Interviewer: The target is dihydroneopterin aldolase from Gammaproteobacteria: MDRMYVSRLPLLSLVGVYLHEKENPQPLYLDLSIKISLAEAADSDDLEDTLDYSGLCHDIQAAAAREHCNLIERRLTDLLEIVLWDSRVEEVTGRLYKPGAVPGAEISVERTLKRSA

The starting binder is this nanobody: EVKLVESGGGLVQPGGSLRLSCAASGFFSRIIAMAWYRQTPGKQRDLVADIFSNGSTKYGDSVKGRFTISRDNTKNTVYLQMNSLKPEDTAVYYCTARFYGSPGSDEVKDSWGQGTQVTVSS

Designer: All the structures and outcomes here are computed predictions, plausible but untested by measurement.

Interviewer: The first trial pairs R98D with V108Y in CDR3, numbering sequentially along each chain. R98 lies against the target's W85 and hydrogen-bonds to the backbone there and at L84, close to the like charge of target R115. V108 touches target L84 and pairs backbones with K114 and S116. Is predicted binding improved over the start?

Designer: No, it declines, so the starting design remains our template, the best design so far. The variant has no reliable placement on the target, and I can't separate the two substitutions' effects.

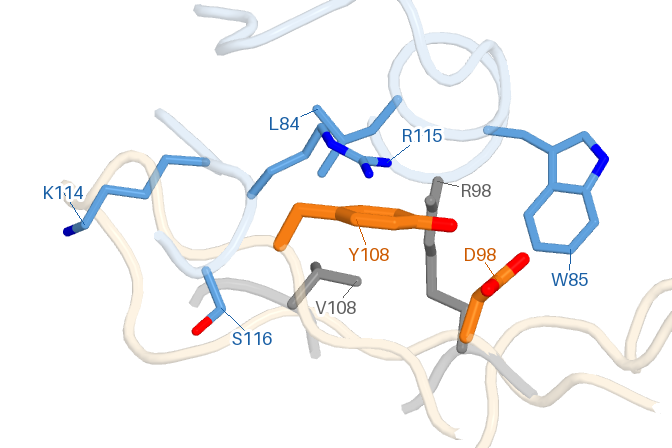
R98D and V108Y on the earlier design's pose, with old side chains gray, new ones orange, and target residues, including L84, W85 and R115, blue. Here and below, any dashes link polar atoms that lie close in one sampled model; the discussion ignores those that don't recur across predictions.

Interviewer: In CDR3, S105 makes a backbone hydrogen bond to target R111. Is S105L likely to strengthen binding?

Designer: No, it probably weakens it. The modelled complex is too uncertain to show why, though bulky, nonpolar leucine may suit this loop less well than a small serine.

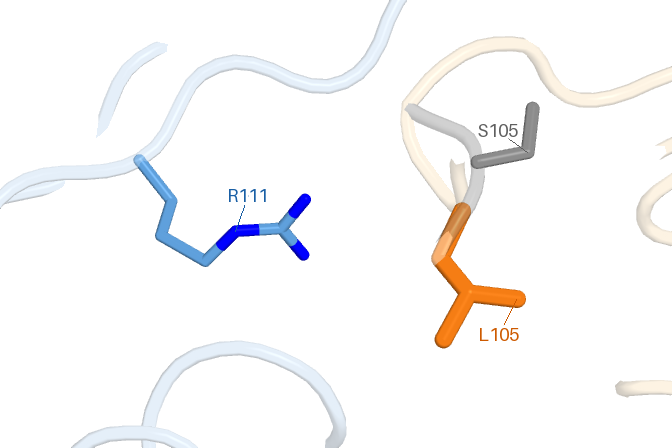
S105L beside target R111.

Interviewer: Next are N54D in CDR2 and R98Q. N54 has a backbone hydrogen bond to target R66, while R98 holds target L84 and W85. Frankly, is this pair bad news for binding?

Designer: Yes, predicted binding suffers. No dependable binding geometry emerges, so the fault could lie with either substitution or both.

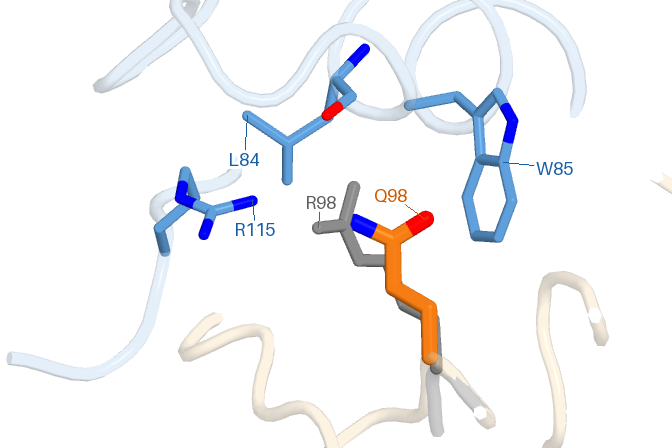
R98Q overlaid on the earlier design's pose, near target L84, W85 and R115.

Interviewer: K109 in CDR3 rests against target S116. Is K109H an upgrade or a downgrade?

Designer: A predicted upgrade, and it becomes the template. H109 keeps that contact and adds a hydrogen bond to S116. The compact ring may position a polar group better than flexible lysine does, apparently outweighing the hydrogen bonds lost from binder R98 to the target's W85 backbone and from binder E107 to S116.

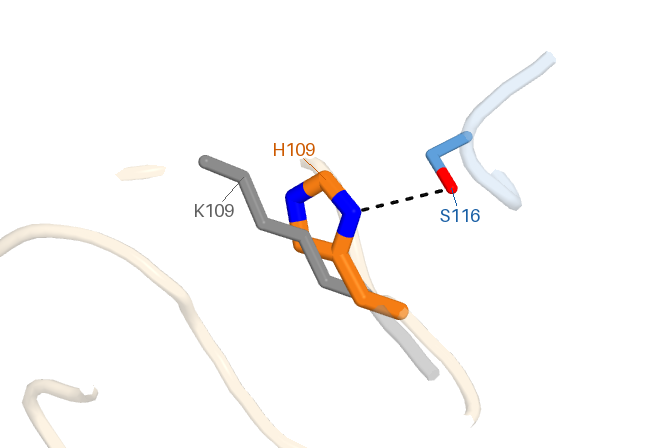
K109H beside target S116.

Interviewer: R30 in CDR1 forms a salt bridge with target E81, near the target's positive R74. R98 still touches target W85 and bonds to the L84 backbone. Tell me whether R30N with R98K affects binding.

Designer: It seems to: predicted binding weakens sharply. Asparagine cannot form that salt bridge, and lysine lacks arginine's flat end, but without a trustworthy pose those are only possible reasons.

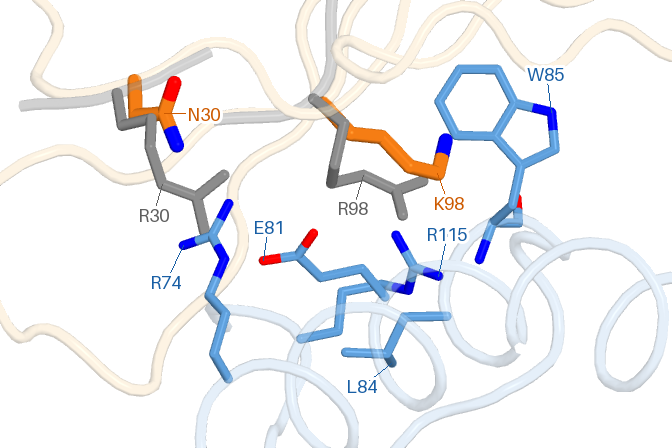
R30N and R98K with target R74, E81, L84, W85 and R115.

Interviewer: Now take F52W with R98L. F52 in CDR2 sits against the target's helical I82 and W85, and R98 meets the same helix at L84 and W85. Is the effect on affinity positive, negative or null?

Designer: Positive in the prediction, and both join the template. W52 spans target E81, I82 and W85, while L98 nestles against L84 and W85. The arginine's hydrogen bond goes, as does binder N54's bond to target R66. Broader nonpolar contact and less repulsion from target R115 plausibly compensate, though neither substitution can take the credit alone.

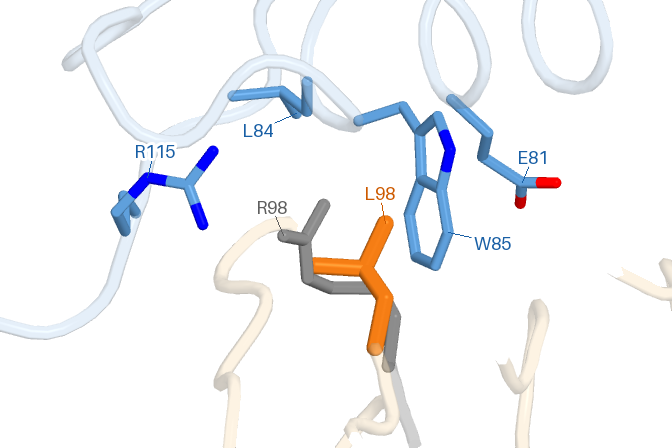
R98L among target E81, L84, W85 and R115.

Interviewer: W52 now covers that helix, and E107 in CDR3 lies along target K114 and S116. Does W52Y with E107M improve binding over the template?

Designer: No, computed binding falls steeply, and the binder's placement becomes uncertain. A smaller ring at 52 or the lost negative charge at 107 could each matter.

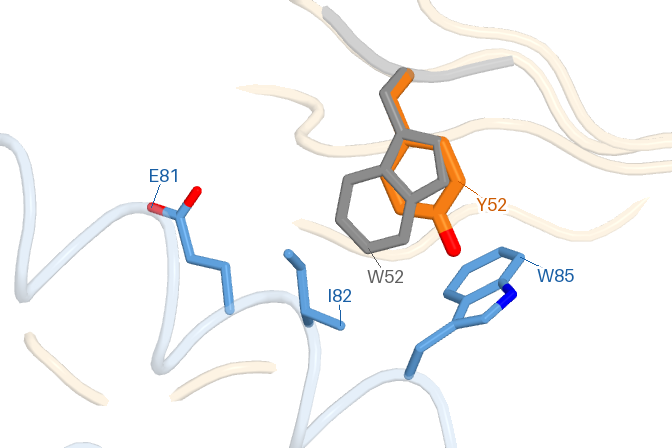
W52Y laid onto the earlier design's pose, with target E81, I82 and W85.

Interviewer: Y100 in CDR3 both touches and hydrogen-bonds to target E81, which W52 also contacts. Is W52L with Y100F likely to strengthen binding?

Designer: No, it probably weakens it greatly. L52 only grazes target I82. F100 lies against target E81 and L113 but has no hydroxyl for the hydrogen bond. Thinner packing and the missing bond may both contribute.

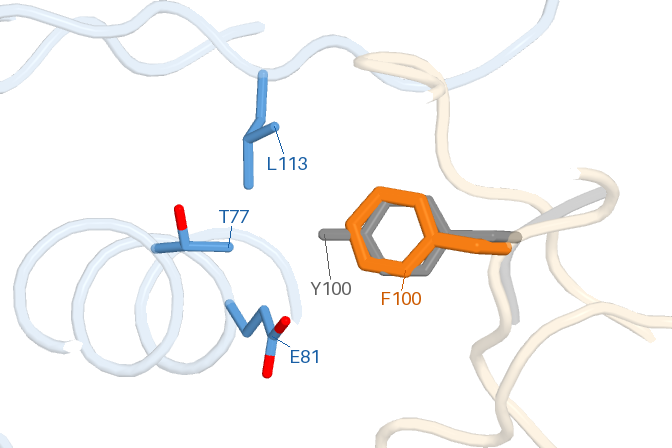
Y100F with target T77, E81 and L113.

Interviewer: Suppose W52L comes with H109V instead, replacing the tryptophan on the helix and the histidine bonded to target S116. Is that bad news?

Designer: No, the predicted news is neutral, and the template stays. L52 contacts target W85, V109 just brushes S116, and binder N54 regains its backbone bond to target R66. So leucine can be tolerated at 52, which casts suspicion on Y100F in the previous trial without isolating it.

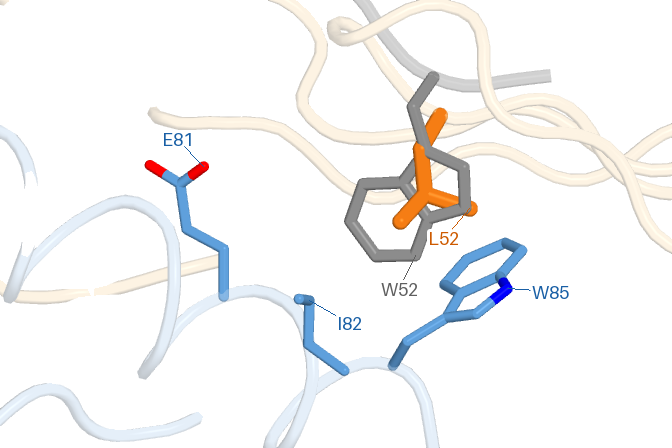
W52L with target E81, I82 and W85.

Interviewer: Y100R alone replaces the tyrosine that leans on and bonds to target E81. Upgrade or downgrade?

Designer: A downgrade, as modelled. R100 forms a salt bridge with E81, and binder G104 gains a backbone bond to target R111. However, the new positive charge also sits near R111, and binder L98 loses touch with target L84. Repulsion and poorer packing may cost more than the salt bridge earns.

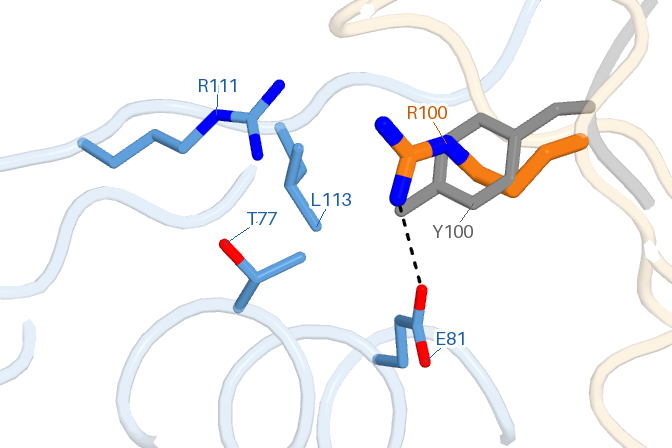
Y100R with target T77, E81, R111 and L113.

Interviewer: Back at S105, with its backbone bond to target R111, tell me whether S105D affects binding.

Designer: It seems to: predicted binding weakens. D105 keeps the same backbone bond and gains no salt bridge, so the contacts don't explain the drop.

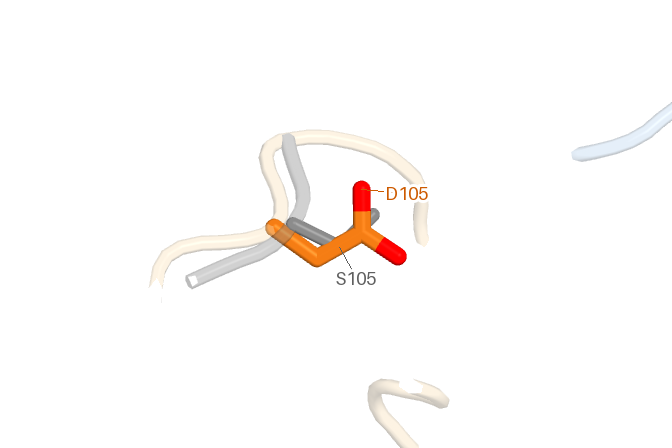
S105D, with no target residue close enough to be drawn.

Interviewer: G101 in CDR3 has no consistent contact with the target. Is the effect of G101E on affinity positive, negative or null?

Designer: The computed effect is positive, and G101E enters the template. E101 makes no lasting contact either, so the interface offers no direct explanation. Replacing glycine might restrain the loop, or the negative charge might suit the target's basic residues, but both ideas are conjecture.

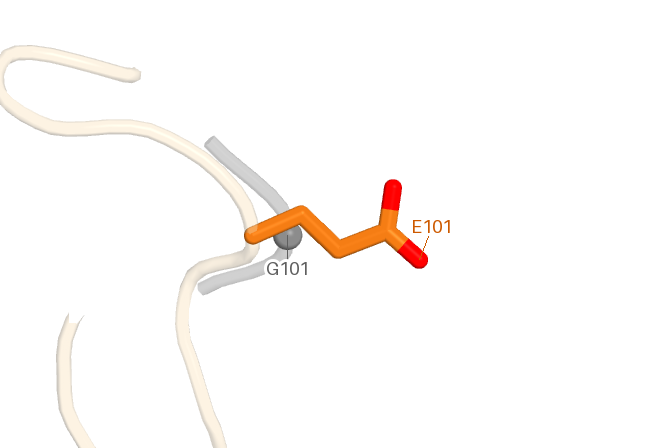
G101E, with no target residue within drawing range.

Interviewer: V108 touches target L84 and R115 and pairs backbones with K114 and S116. Its CDR3 neighbour D110 forms a salt bridge with R115. Does V108G with D110Y improve on the template?

Designer: No, predicted binding drops a long way, with no credible bound arrangement. Glycine removes the packing side chain and may loosen the backbone pairing, while tyrosine gives up the charge. Either could be responsible.

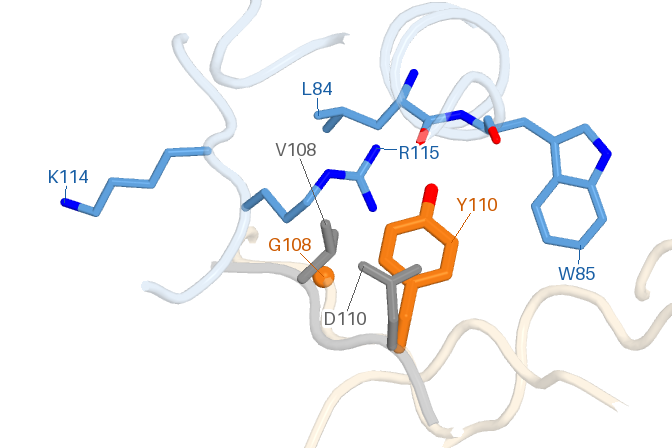
V108G and D110Y on the earlier design's pose, with target L84, W85, K114 and R115.

Interviewer: R30 still bridges to target E81 while sitting near target R74. Is R30Q likely to strengthen binding?

Designer: No, it is probably neutral, so R30 stays. Q30 has no persistent target contact. Losing an attraction and a repulsion together may roughly cancel out.

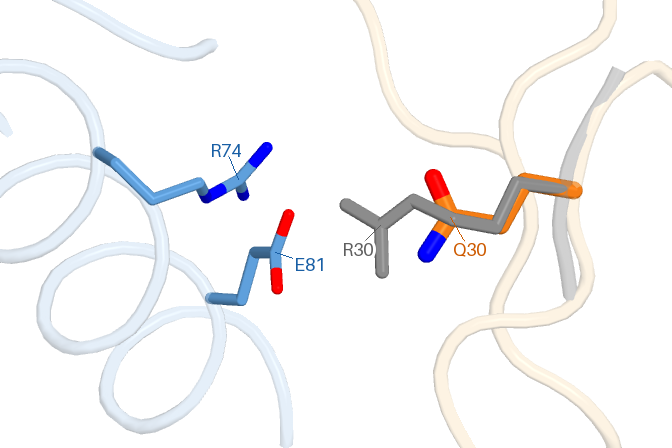
R30Q with target R74 and E81.

Interviewer: A33 in CDR1 sits against target W85. Plainly, is A33Y bad news?

Designer: Yes, modelled binding suffers badly. Y33 still touches W85, but binder A35 loses its contact with that ring and binder D50 loses its hydrogen bond to it. W52 trades target E81 for D59, and E107 regains a bond to target S116. I infer that tyrosine crowds the space that alanine leaves for W85.

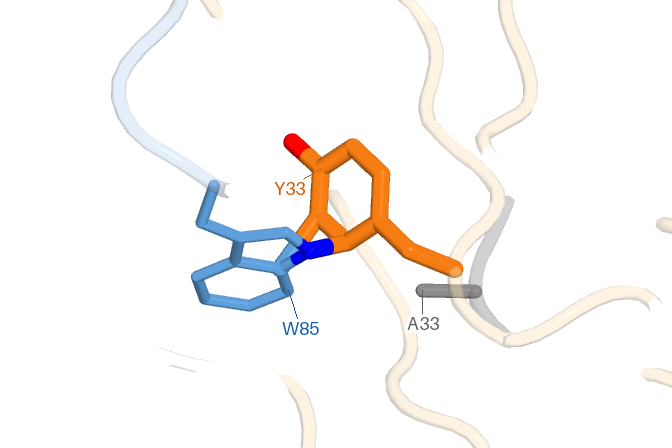
A33Y beside target W85.

Interviewer: S105D comes up again, now on the template carrying E101, where the serine still has its backbone bond to target R111. Upgrade or downgrade?

Designer: Neither; it is predicted to be a sideways move, and S105 stays. The backbone bond again survives. The earlier penalty may depend on the surrounding sequence or reflect variation between predictions, but aspartate helps in neither setting.

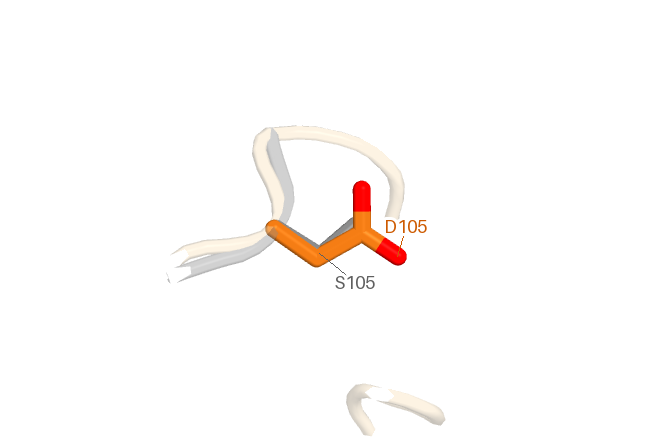
S105D, with no target residue near enough to appear.

Interviewer: Y100H puts a smaller ring where tyrosine touches and bonds to target E81. Tell me whether that affects binding.

Designer: It appears to: computed binding weakens. H100 hydrogen-bonds to E81 but no longer rests against it. Binder G104 gains a backbone bond to target R111, while E107 and V108 lose their packing against target S116 and R115, respectively. A hydrogen bond alone seems insufficient here.

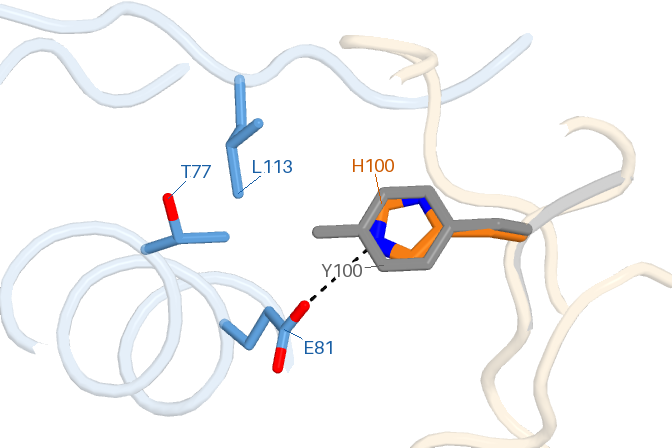
Y100H with target T77, E81 and L113.

Interviewer: E107 lies against target K114 and S116. Is the effect of E107L positive, negative or null?

Designer: Strongly negative in the prediction, with no well-defined complex to inspect. Glutamate may suit this polar, positively charged stretch better than a nonpolar side chain does. That would also fit the earlier pair containing E107M.

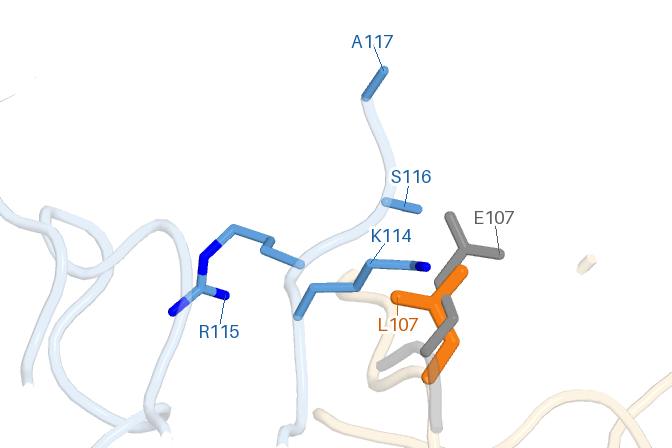
E107L overlaid on the earlier design's pose, with target K114, R115, S116 and A117.

Interviewer: Which design comes out best overall?

Designer: The one carrying F52W, R98L, G101E and K109H. It is predicted to bind far better than the start, with a confidently modelled interface. Its sequence is: EVKLVESGGGLVQPGGSLRLSCAASGFFSRIIAMAWYRQTPGKQRDLVADIWSNGSTKYGDSVKGRFTISRDNTKNTVYLQMNSLKPEDTAVYYCTALFYESPGSDEVHDSWGQGTQVTVSS

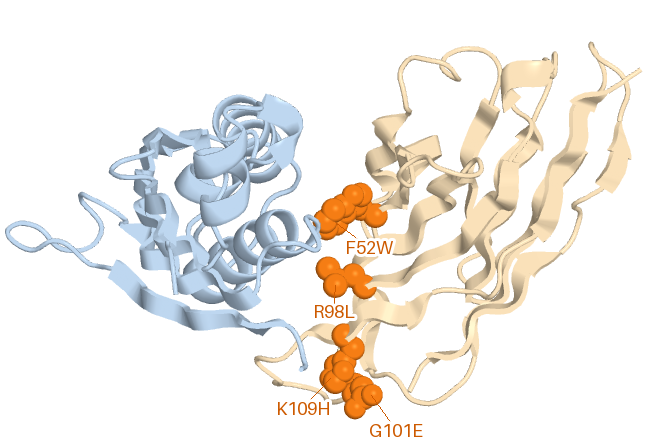
The whole final complex, with the target pale blue, the binder pale orange, and side chains that differ from the start as orange spheres.

Interviewer: What does this target want from a binder?

Designer: The predictions favor a snug, largely nonpolar seat for the target's W85. The binder builds it from small alanines at 33 and 35, a hydrogen bond from D50, and W52 and L98, which are favored as a pair. At target E81, they favor tyrosine at binder position 100, apparently because it supplies both packing and a hydrogen bond without adding positive charge.

Along the target's K114 to S116, they favor backbone pairing through binder D106 and V108, supported by glutamate at 107, a hydrogen-bonding histidine at 109, and D110's salt bridge to target R115. Glutamate is also preferred over glycine at binder position 101, for reasons the contacts don't reveal.

On the binder, the predictions argue against bulk at 33, a nonpolar residue at 107, arginine or histidine at 100, leucine at 105, and giving up V108 and D110 together. Aspartate at 105 brings no gain, and the salt bridge from R30 appears dispensable.